# Tuning a nanobody against a Paracoccus S4 domain protein

An arginine stood out at this site, a long, positively charged side chain on a β-strand among small residues such as glycine, alanine and threonine. It belonged to the target, an RNA-binding S4 domain-containing protein from Paracoccus. The binder was a 122-residue nanobody (VHH).

Target sequence: MVETIRLDRWLCHARVFKTRSLAADRIAAGGIRVNGVPCRKPGQELRPGDVVTAAVPGGVRSLRMRAPGARRGPPAEARLLYDDLDAPAGDGAPAAPWPDEDED

Starting nanobody: QVQLVESGGGSAQPGGSLRLSCAVSGSMSNIIYMGWFRQAPGKQRELVARIFVSNGGTNYADSVKGRFTISRDNGWNTVYLQSNSLKPEDSAVYYCNVVRFIPEGFRFYDYWGQGTQVTVSS

Modelled complex:
């Protein structure tokens, strides 16, 4: 069985956006792509392996979902929910620092 | 503006190879990635491969991993898709795509090529 989650909830769990409401607003406004295709449905179902691309204040994030996550936890927990496709080549480490929604 | 001109499509036998090229010209401001999508008749357009301008990182559809390779020249004037071990399922119109980030409103703008047909005999 494949665990799934709503796009808006996952974006909050992954700390792409601070709140589910903000994620939903950005989805509706056209700032989110799923598997390269524009998505305006906050309730769009995501599965592991789906690629989410998000326009954020620091630029653009592209994340391959690993897991839905149980909650919006601290940054280290959130980073376990995805592979960061913007990461520097060569070591497979998480991407260079992106501002999360809590940074000034 | 960005202009995209595709080439390299055509017919192939199963197991064969094709190399698609996309000539990219115009403003490179806020371009975040370039890539290839494909669309078979009656199906939704799907991402095949893309390459990020910031770090050269790549992303492939599961259906093409290990068989297709996206690359580019040093100046980002040409993006390539080397398509090996072709299968009838790979038959589709292939589109070059360039995506620009629009900071106003935190959104994206797409540029698309005209499409080039790839046909793999069954």
């Amino acid at each position: 069985m494949v665990e799934t989650i709503r796009l808006d909830r996952w974006l909050c769990h992954a700390r792409v956006f601070k709140t589910r409401s903000l994620a939903a607003d950005r989805i509706a406004a056209g700032g989110i792509r799923v598997n390269g295709v524009p998505c305006r449905k906050p309730g769009q179902e995501l599965r592991p392996g789906d690629v989410v691309t998000a326009a954020v204040p620091g630029g653009v994030r592209s994340l391959r979902m690993r897991a839905p996550g149980a909650r919006r936890g601290p940054p280290a927990e959130a980073r376990l929910l995805y592979d960061d496709l913007d990461a520097p080549a060569g070591d497979g480490a998480p991407a260079a620092p992106w501002p999360d929604e809590d940074e000034d | 503006q960005v202009q995209l001109v595709e080439s390299g499509g055509g017919s192939a036998q199963p197991g064969g190879s094709l190399r698609l090229s996309c000539a990219v010209s115009g403003s490179m401001s806020n371009i975040i990635y370039m890539g290839w999508f494909r669309q078979a008749p009656g199906k939704q357009r799907e991402l095949v491969a893309r390459i990020f301008v910031s770090n050269g990182g790549t992303n492939y559809a599961d259906s093409v991993k290990g068989r297709f390779t996206i690359s580019r020249d040093n100046g980002w004037n040409t993006v390539y898709l080397q398509s090996n071990s072709l299968k009838p399922e790979d038959s589709a119109v292939y589109y070059c795509n360039v995506v620009r980030f629009i900071p106003e409103g935190f959104r994206f703008y797409d540029y698309w090529g005209q499409g080039t047909q790839v046909t793999v005999s069954s």

Every structure and every change in binding described here was predicted, and none was measured. Numbering runs sequentially along each chain and follows no antibody scheme. All mutations were in the binder, and each step was compared with the parent sequence, meaning the best design up to that point. The starting nanobody could not be placed on the target with confidence.

## The CDR3 and CDR2 loops

Step 1, F106Y/F108V in CDR3, yielded a binder predicted to grip the target less firmly than the parent sequence. It added a hydroxyl to one ring and replaced another with a short, branched side chain. Neither parent nor variant had a reliable pose, and the effects of the two mutations could not be separated.

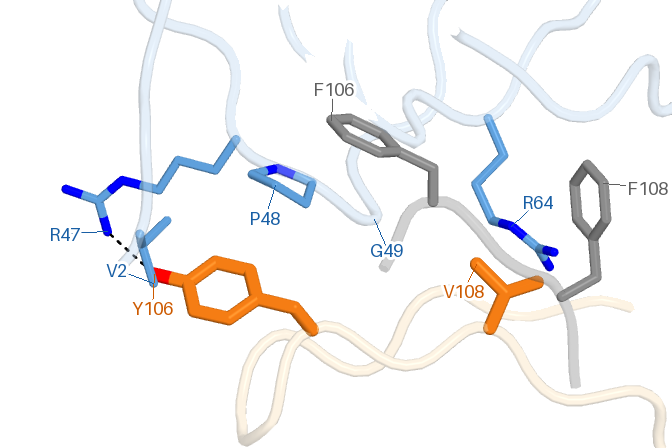
F106Y/F108V with target V2, R47, P48, G49 and R64, the old binder overlaid on the new pose (old side chains gray, new ones orange, target residues blue). Throughout, dashed lines are the polar contacts of just the one model drawn; a bond that most other predictions lack is treated as absent in the text.

In step 2, the F108N variant was predicted to bind more weakly. Asparagine put a small polar amide in place of a large hydrophobic ring. The binding mode stayed uncertain, so no particular contact could be blamed.

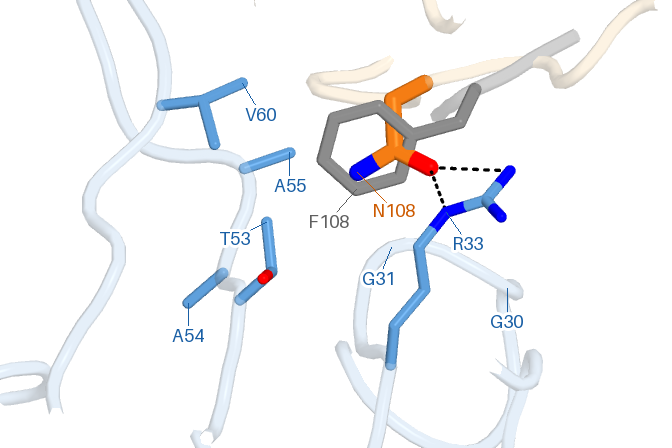
F108N with target G30, G31, R33, T53, A54, A55 and V60.

When F108E was introduced in step 3, the modelled complex was weaker. A carboxylate can pair with arginine but is costly to bury without a partner. With no dependable pose, there was no telling whether either applied.

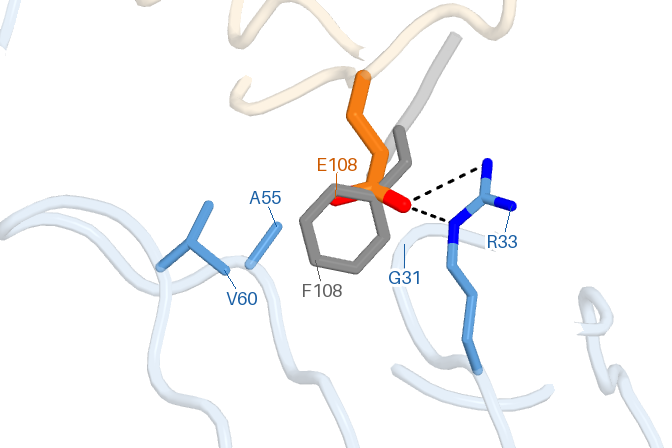
F108E with target G31, R33, A55 and V60, the old binder overlaid on the new pose.

Carrying F108S/D110S in step 4, the binder formed a weaker predicted interaction than the parent sequence. CDR3 lost a ring and a negative charge together, so either could have been responsible. Its position on the target remained unresolved.

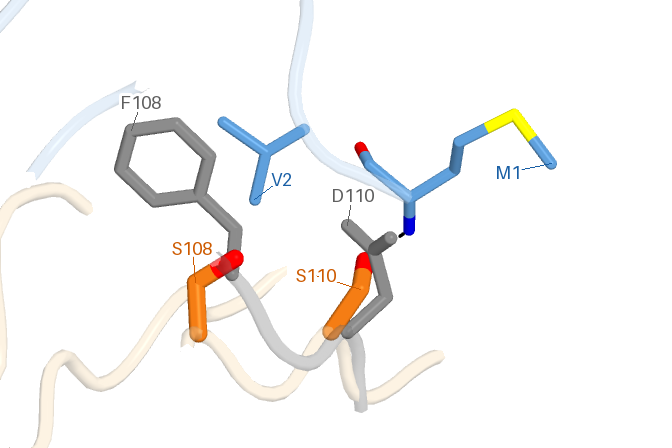
F108S/D110S with target M1 and V2, the old binder overlaid on the new pose.

G57A, in step 5, had essentially no effect on predicted binding. Alanine added a methyl group to CDR2 and allowed less backbone freedom than glycine. The pose was still uncertain, and the mutation was not kept.

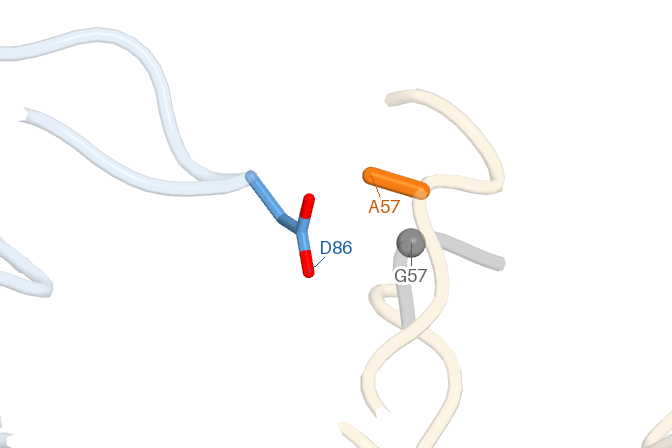
G57A with target D86.

Step 6, D110N, gave a binder expected to hold the target less firmly. Asparagine has nearly the shape of aspartate without its charge, which suggested that the acid in CDR3 was useful. No trustworthy pose was available to show a partner for it.

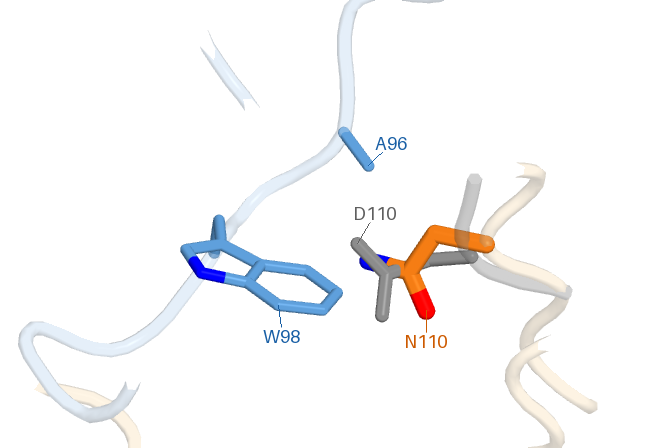
D110N with target A96 and W98, the old binder overlaid on the new pose.

In step 7, the F108G variant was computed to bind more weakly, again without a settled pose. Glycine removed the side chain altogether. Every variant that had replaced the binder's F108 had fallen behind, hinting that its large nonpolar ring mattered. The starting nanobody remained the parent sequence.

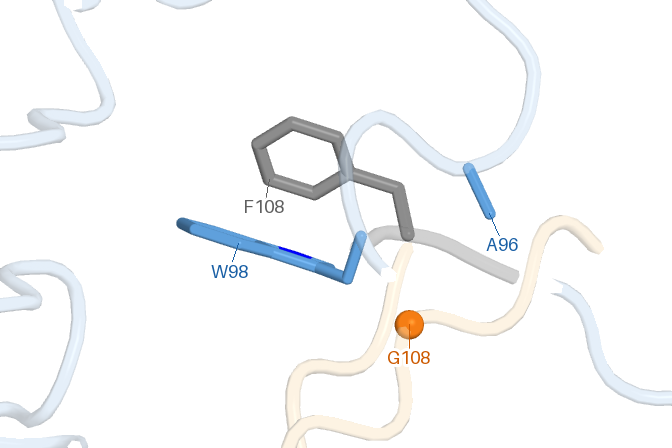
F108G with target A96 and W98, the old binder overlaid on the new pose.

## The middle of CDR3 and its surroundings

When F106L/Y109A was introduced in step 8, the predicted complex was tighter. It also had a confident pose, which the parent had lacked. The binder's L106 nestled against target R26, A55, V56 and P57, and its backbone hydrogen-bonded to R26. The new A109 made no persistent contact with the target.

Leucine plausibly suited this largely nonpolar patch, but removing the tyrosine might equally have let the loop settle, so the credit belonged to the pair. F106L/Y109A became the parent sequence.

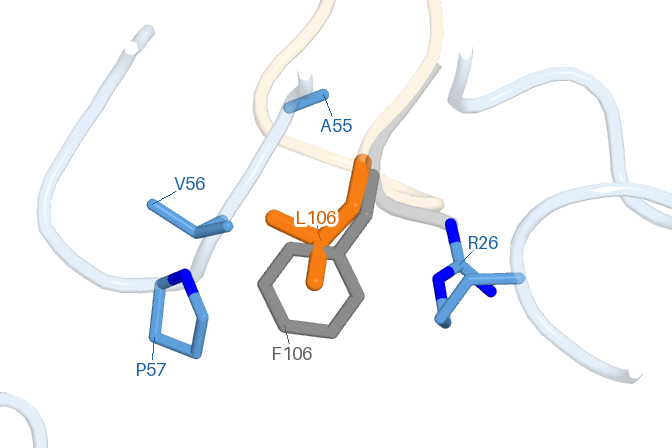
F106L with target R26, A55, V56 and P57.

Carrying L106A in step 9, the binder formed a far weaker predicted interaction than the parent sequence. The leucine had covered target R26, A55, V56 and P57, and with alanine the complex could no longer be modelled confidently. Alanine could in principle have made the same backbone hydrogen bond, so the lost side-chain packing was the likelier cause.

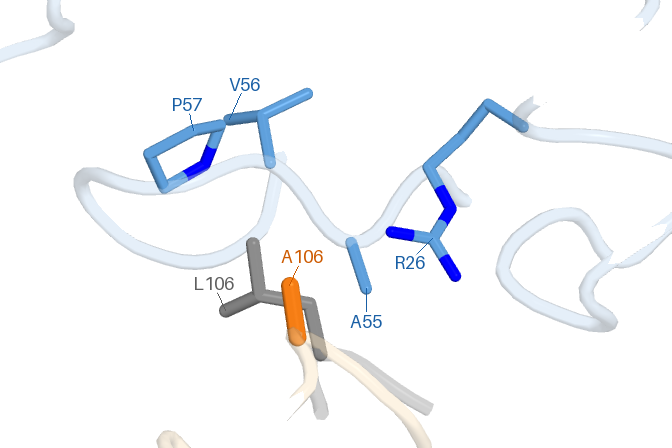
L106A with target R26, A55, V56 and P57.

F108W, in step 10, greatly weakened predicted binding. The binder's F108 had rested on target G31, R33, T53, A54, A55 and V60, and tryptophan left no reliable pose. Its larger ring system may not have fitted so close to the strands. Since smaller and polar replacements had also fared poorly, phenylalanine appeared to offer a suitable combination of size, shape and hydrophobicity.

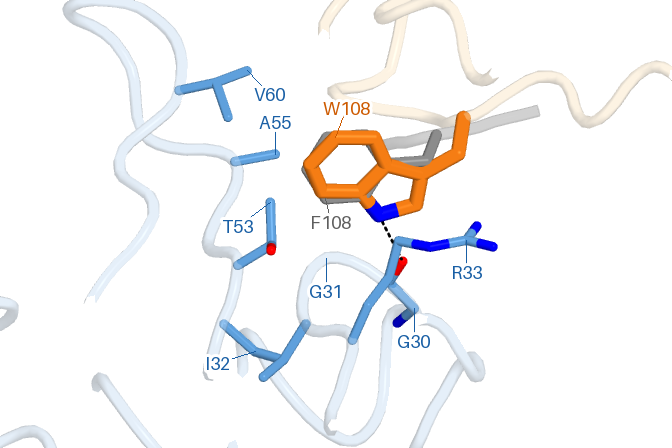
F108W with target G30, G31, I32, R33, T53, A55 and V60.

Step 11, Y33Q/L106D, yielded a binder predicted to grip far less firmly. In the parent, Y33 of CDR1 had hydrogen-bonded to target R33, while L106 had occupied the patch beside target V56 and P57. The variant had no dependable pose. An aspartate on that nonpolar surface was a reasonable suspect, even with R26 nearby, but the glutamine could have contributed too.

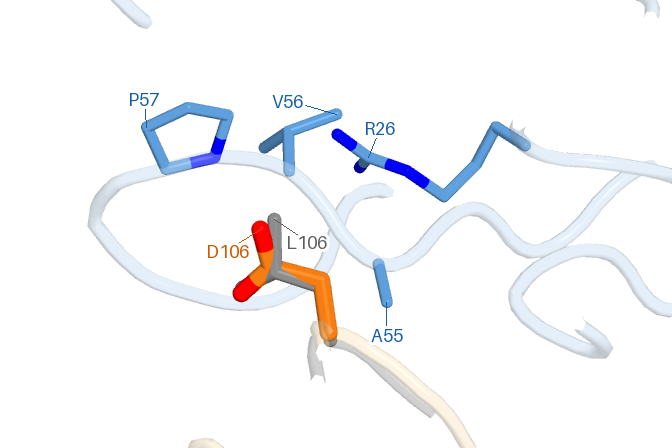
L106D with target R26, A55, V56 and P57.

In step 12, the R107T variant was predicted to bind more strongly. The binder's arginine had only grazed target A29, G30, G31 and A55, whereas threonine hydrogen-bonded to the backbone of G30. Glycine leaves its backbone accessible, so a short polar side chain probably served better here than a long, mobile, charged one.

The gain came despite the loss of the hydrogen bond between binder Y33 and target R33. R107T joined the parent sequence.

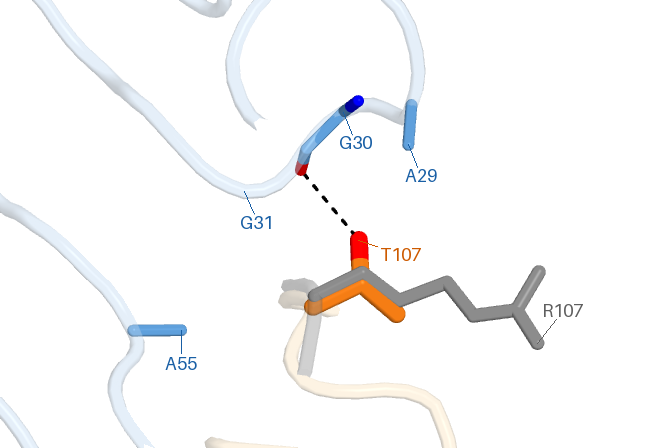
R107T with target A29, G30, G31 and A55.

## CDR1, CDR3 and the target's strands

When V99M was introduced near the base of CDR3 in step 13, the modelled complex was weaker. Valine had packed against target R33, but methionine only brushed R33 and T53. The longer side chain apparently found no snug position in this arrangement, and the parent sequence stayed as it was.

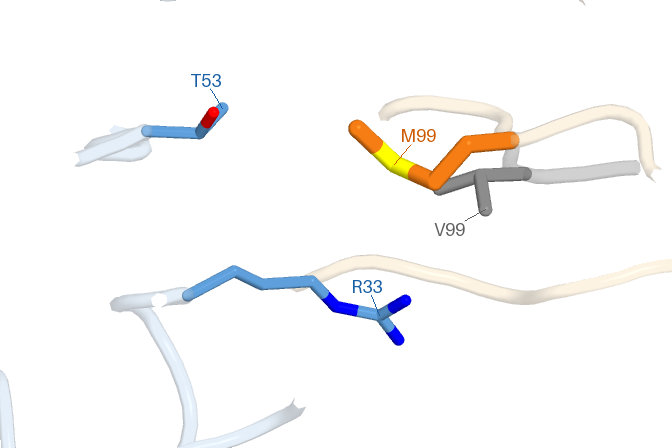
V99M with target R33 and T53.

Carrying L106G in step 14, the binder formed a far weaker computed interaction than the parent sequence. L106 had packed on target R26, V56, P57 and W98, with its backbone hydrogen bond to R26 intact. With glycine, the pose became uncertain. As with alanine, the likely problem was missing hydrophobic bulk, perhaps compounded by a floppier loop.

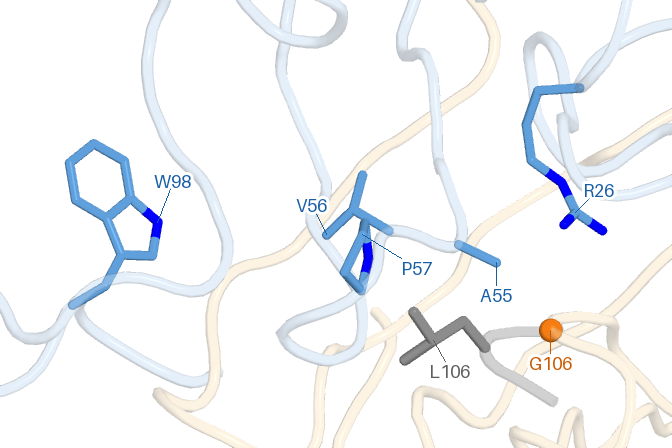
L106G with target R26, A55, V56, P57 and W98.

Y33S, in step 15, improved predicted binding. The CDR1 tyrosine had by now been making only glancing contact with target R33 and G36, and serine made no lasting contact at all. The pose shifted, however. In CDR2, R50 came to rest on target G36, F52 gained packing on target V51, and S54 hydrogen-bonded to the backbone of target L85. F52 gave up its contact with target D86, and F108 its contact with target G31.

The benefit therefore seemed indirect: removing a bulky ring that contributed little may have let the binder reseat itself. Y33S was carried forward.

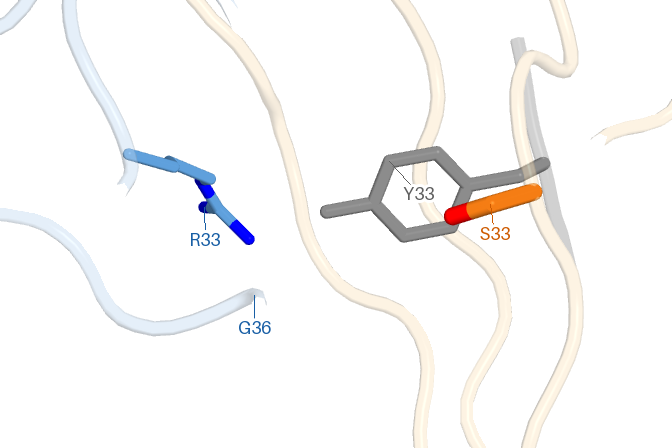
Y33S with target R33 and G36.

Step 16 tried V99M on the updated parent sequence and yielded a binder predicted to grip more firmly. In the shifted pose, valine had scarcely reached target R33, while methionine packed against both R33 and T53. The binder's N55 also gained packing on target P88 and A89, although its S54 lost a hydrogen bond to target D86.

This mutation had been unfavorable in step 13, and the two parents differed only by Y33S. The smaller residue, or the shift that came with it, probably opened a space that methionine could fill. V99M was kept.

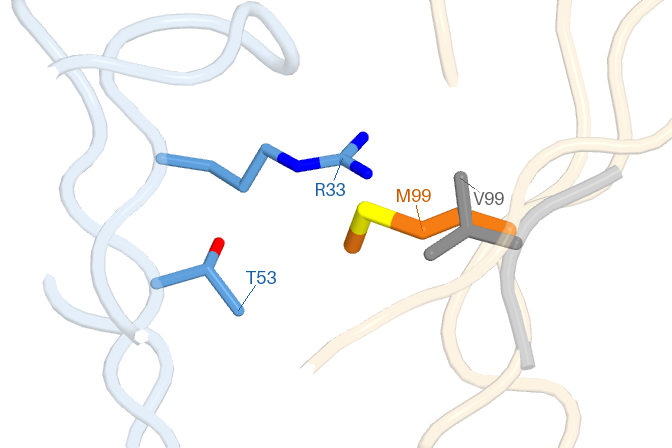
V99M with target R33 and T53.

## The whole interface

The best design overall was Y33S/V99M/F106L/R107T/Y109A. It had a confidently modelled interface and was predicted to bind far better than the starting nanobody.

Final sequence: QVQLVESGGGSAQPGGSLRLSCAVSGSMSNIISMGWFRQAPGKQRELVARIFVSNGGTNYADSVKGRFTISRDNGWNTVYLQSNSLKPEDSAVYYCNVMRFIPEGLTFADYWGQGTQVTVSS

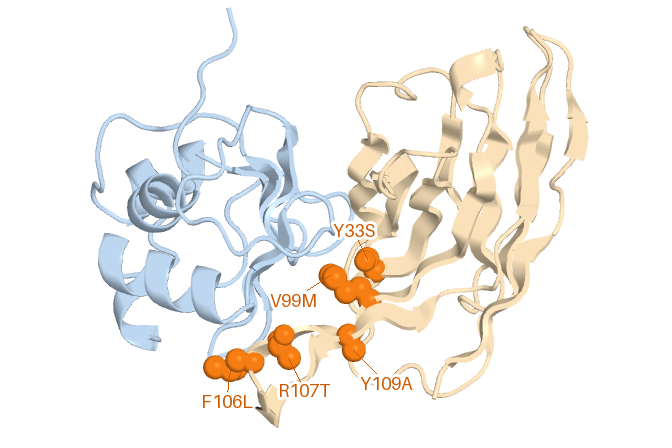
The final complex, with the target pale blue, the binder pale orange and the side chains that differ from the start as orange spheres.

The predictions favored a CDR3 that covered the strands around target R33 with nonpolar side chains and answered its charge with an acid. In the final model, binder F108 lay across target R33, T53, A54, A55 and V60, M99 packed on R33 and T53, and D110 formed a salt bridge with R33. That bridge offered a possible reason, in hindsight, for the setback with D110N. Leucine at binder position 106 suited target V56 and P57, and a short hydrogen-bonding residue at 107 suited the backbone of target G30.

Other modelled contacts were never probed by mutation. Binder F101 and I32 both packed on target V60. In CDR2, F52 covered target V51, S62 and L85, S54 and N55 hydrogen-bonded to the backbone of the loop around target L85, R50 bonded to target T53, and N59 to target N35. From the framework, F37 and L47 rested on target G36 and N35 respectively, and D62 paired with target R47.

The predictions argued against shrinking binder position 106 to alanine or glycine, replacing F108 with anything that was tried, or neutralizing D110. They preferred threonine to a long arginine at 107 and serine to tyrosine at 33, and they favored methionine at 99 only once that tyrosine was gone.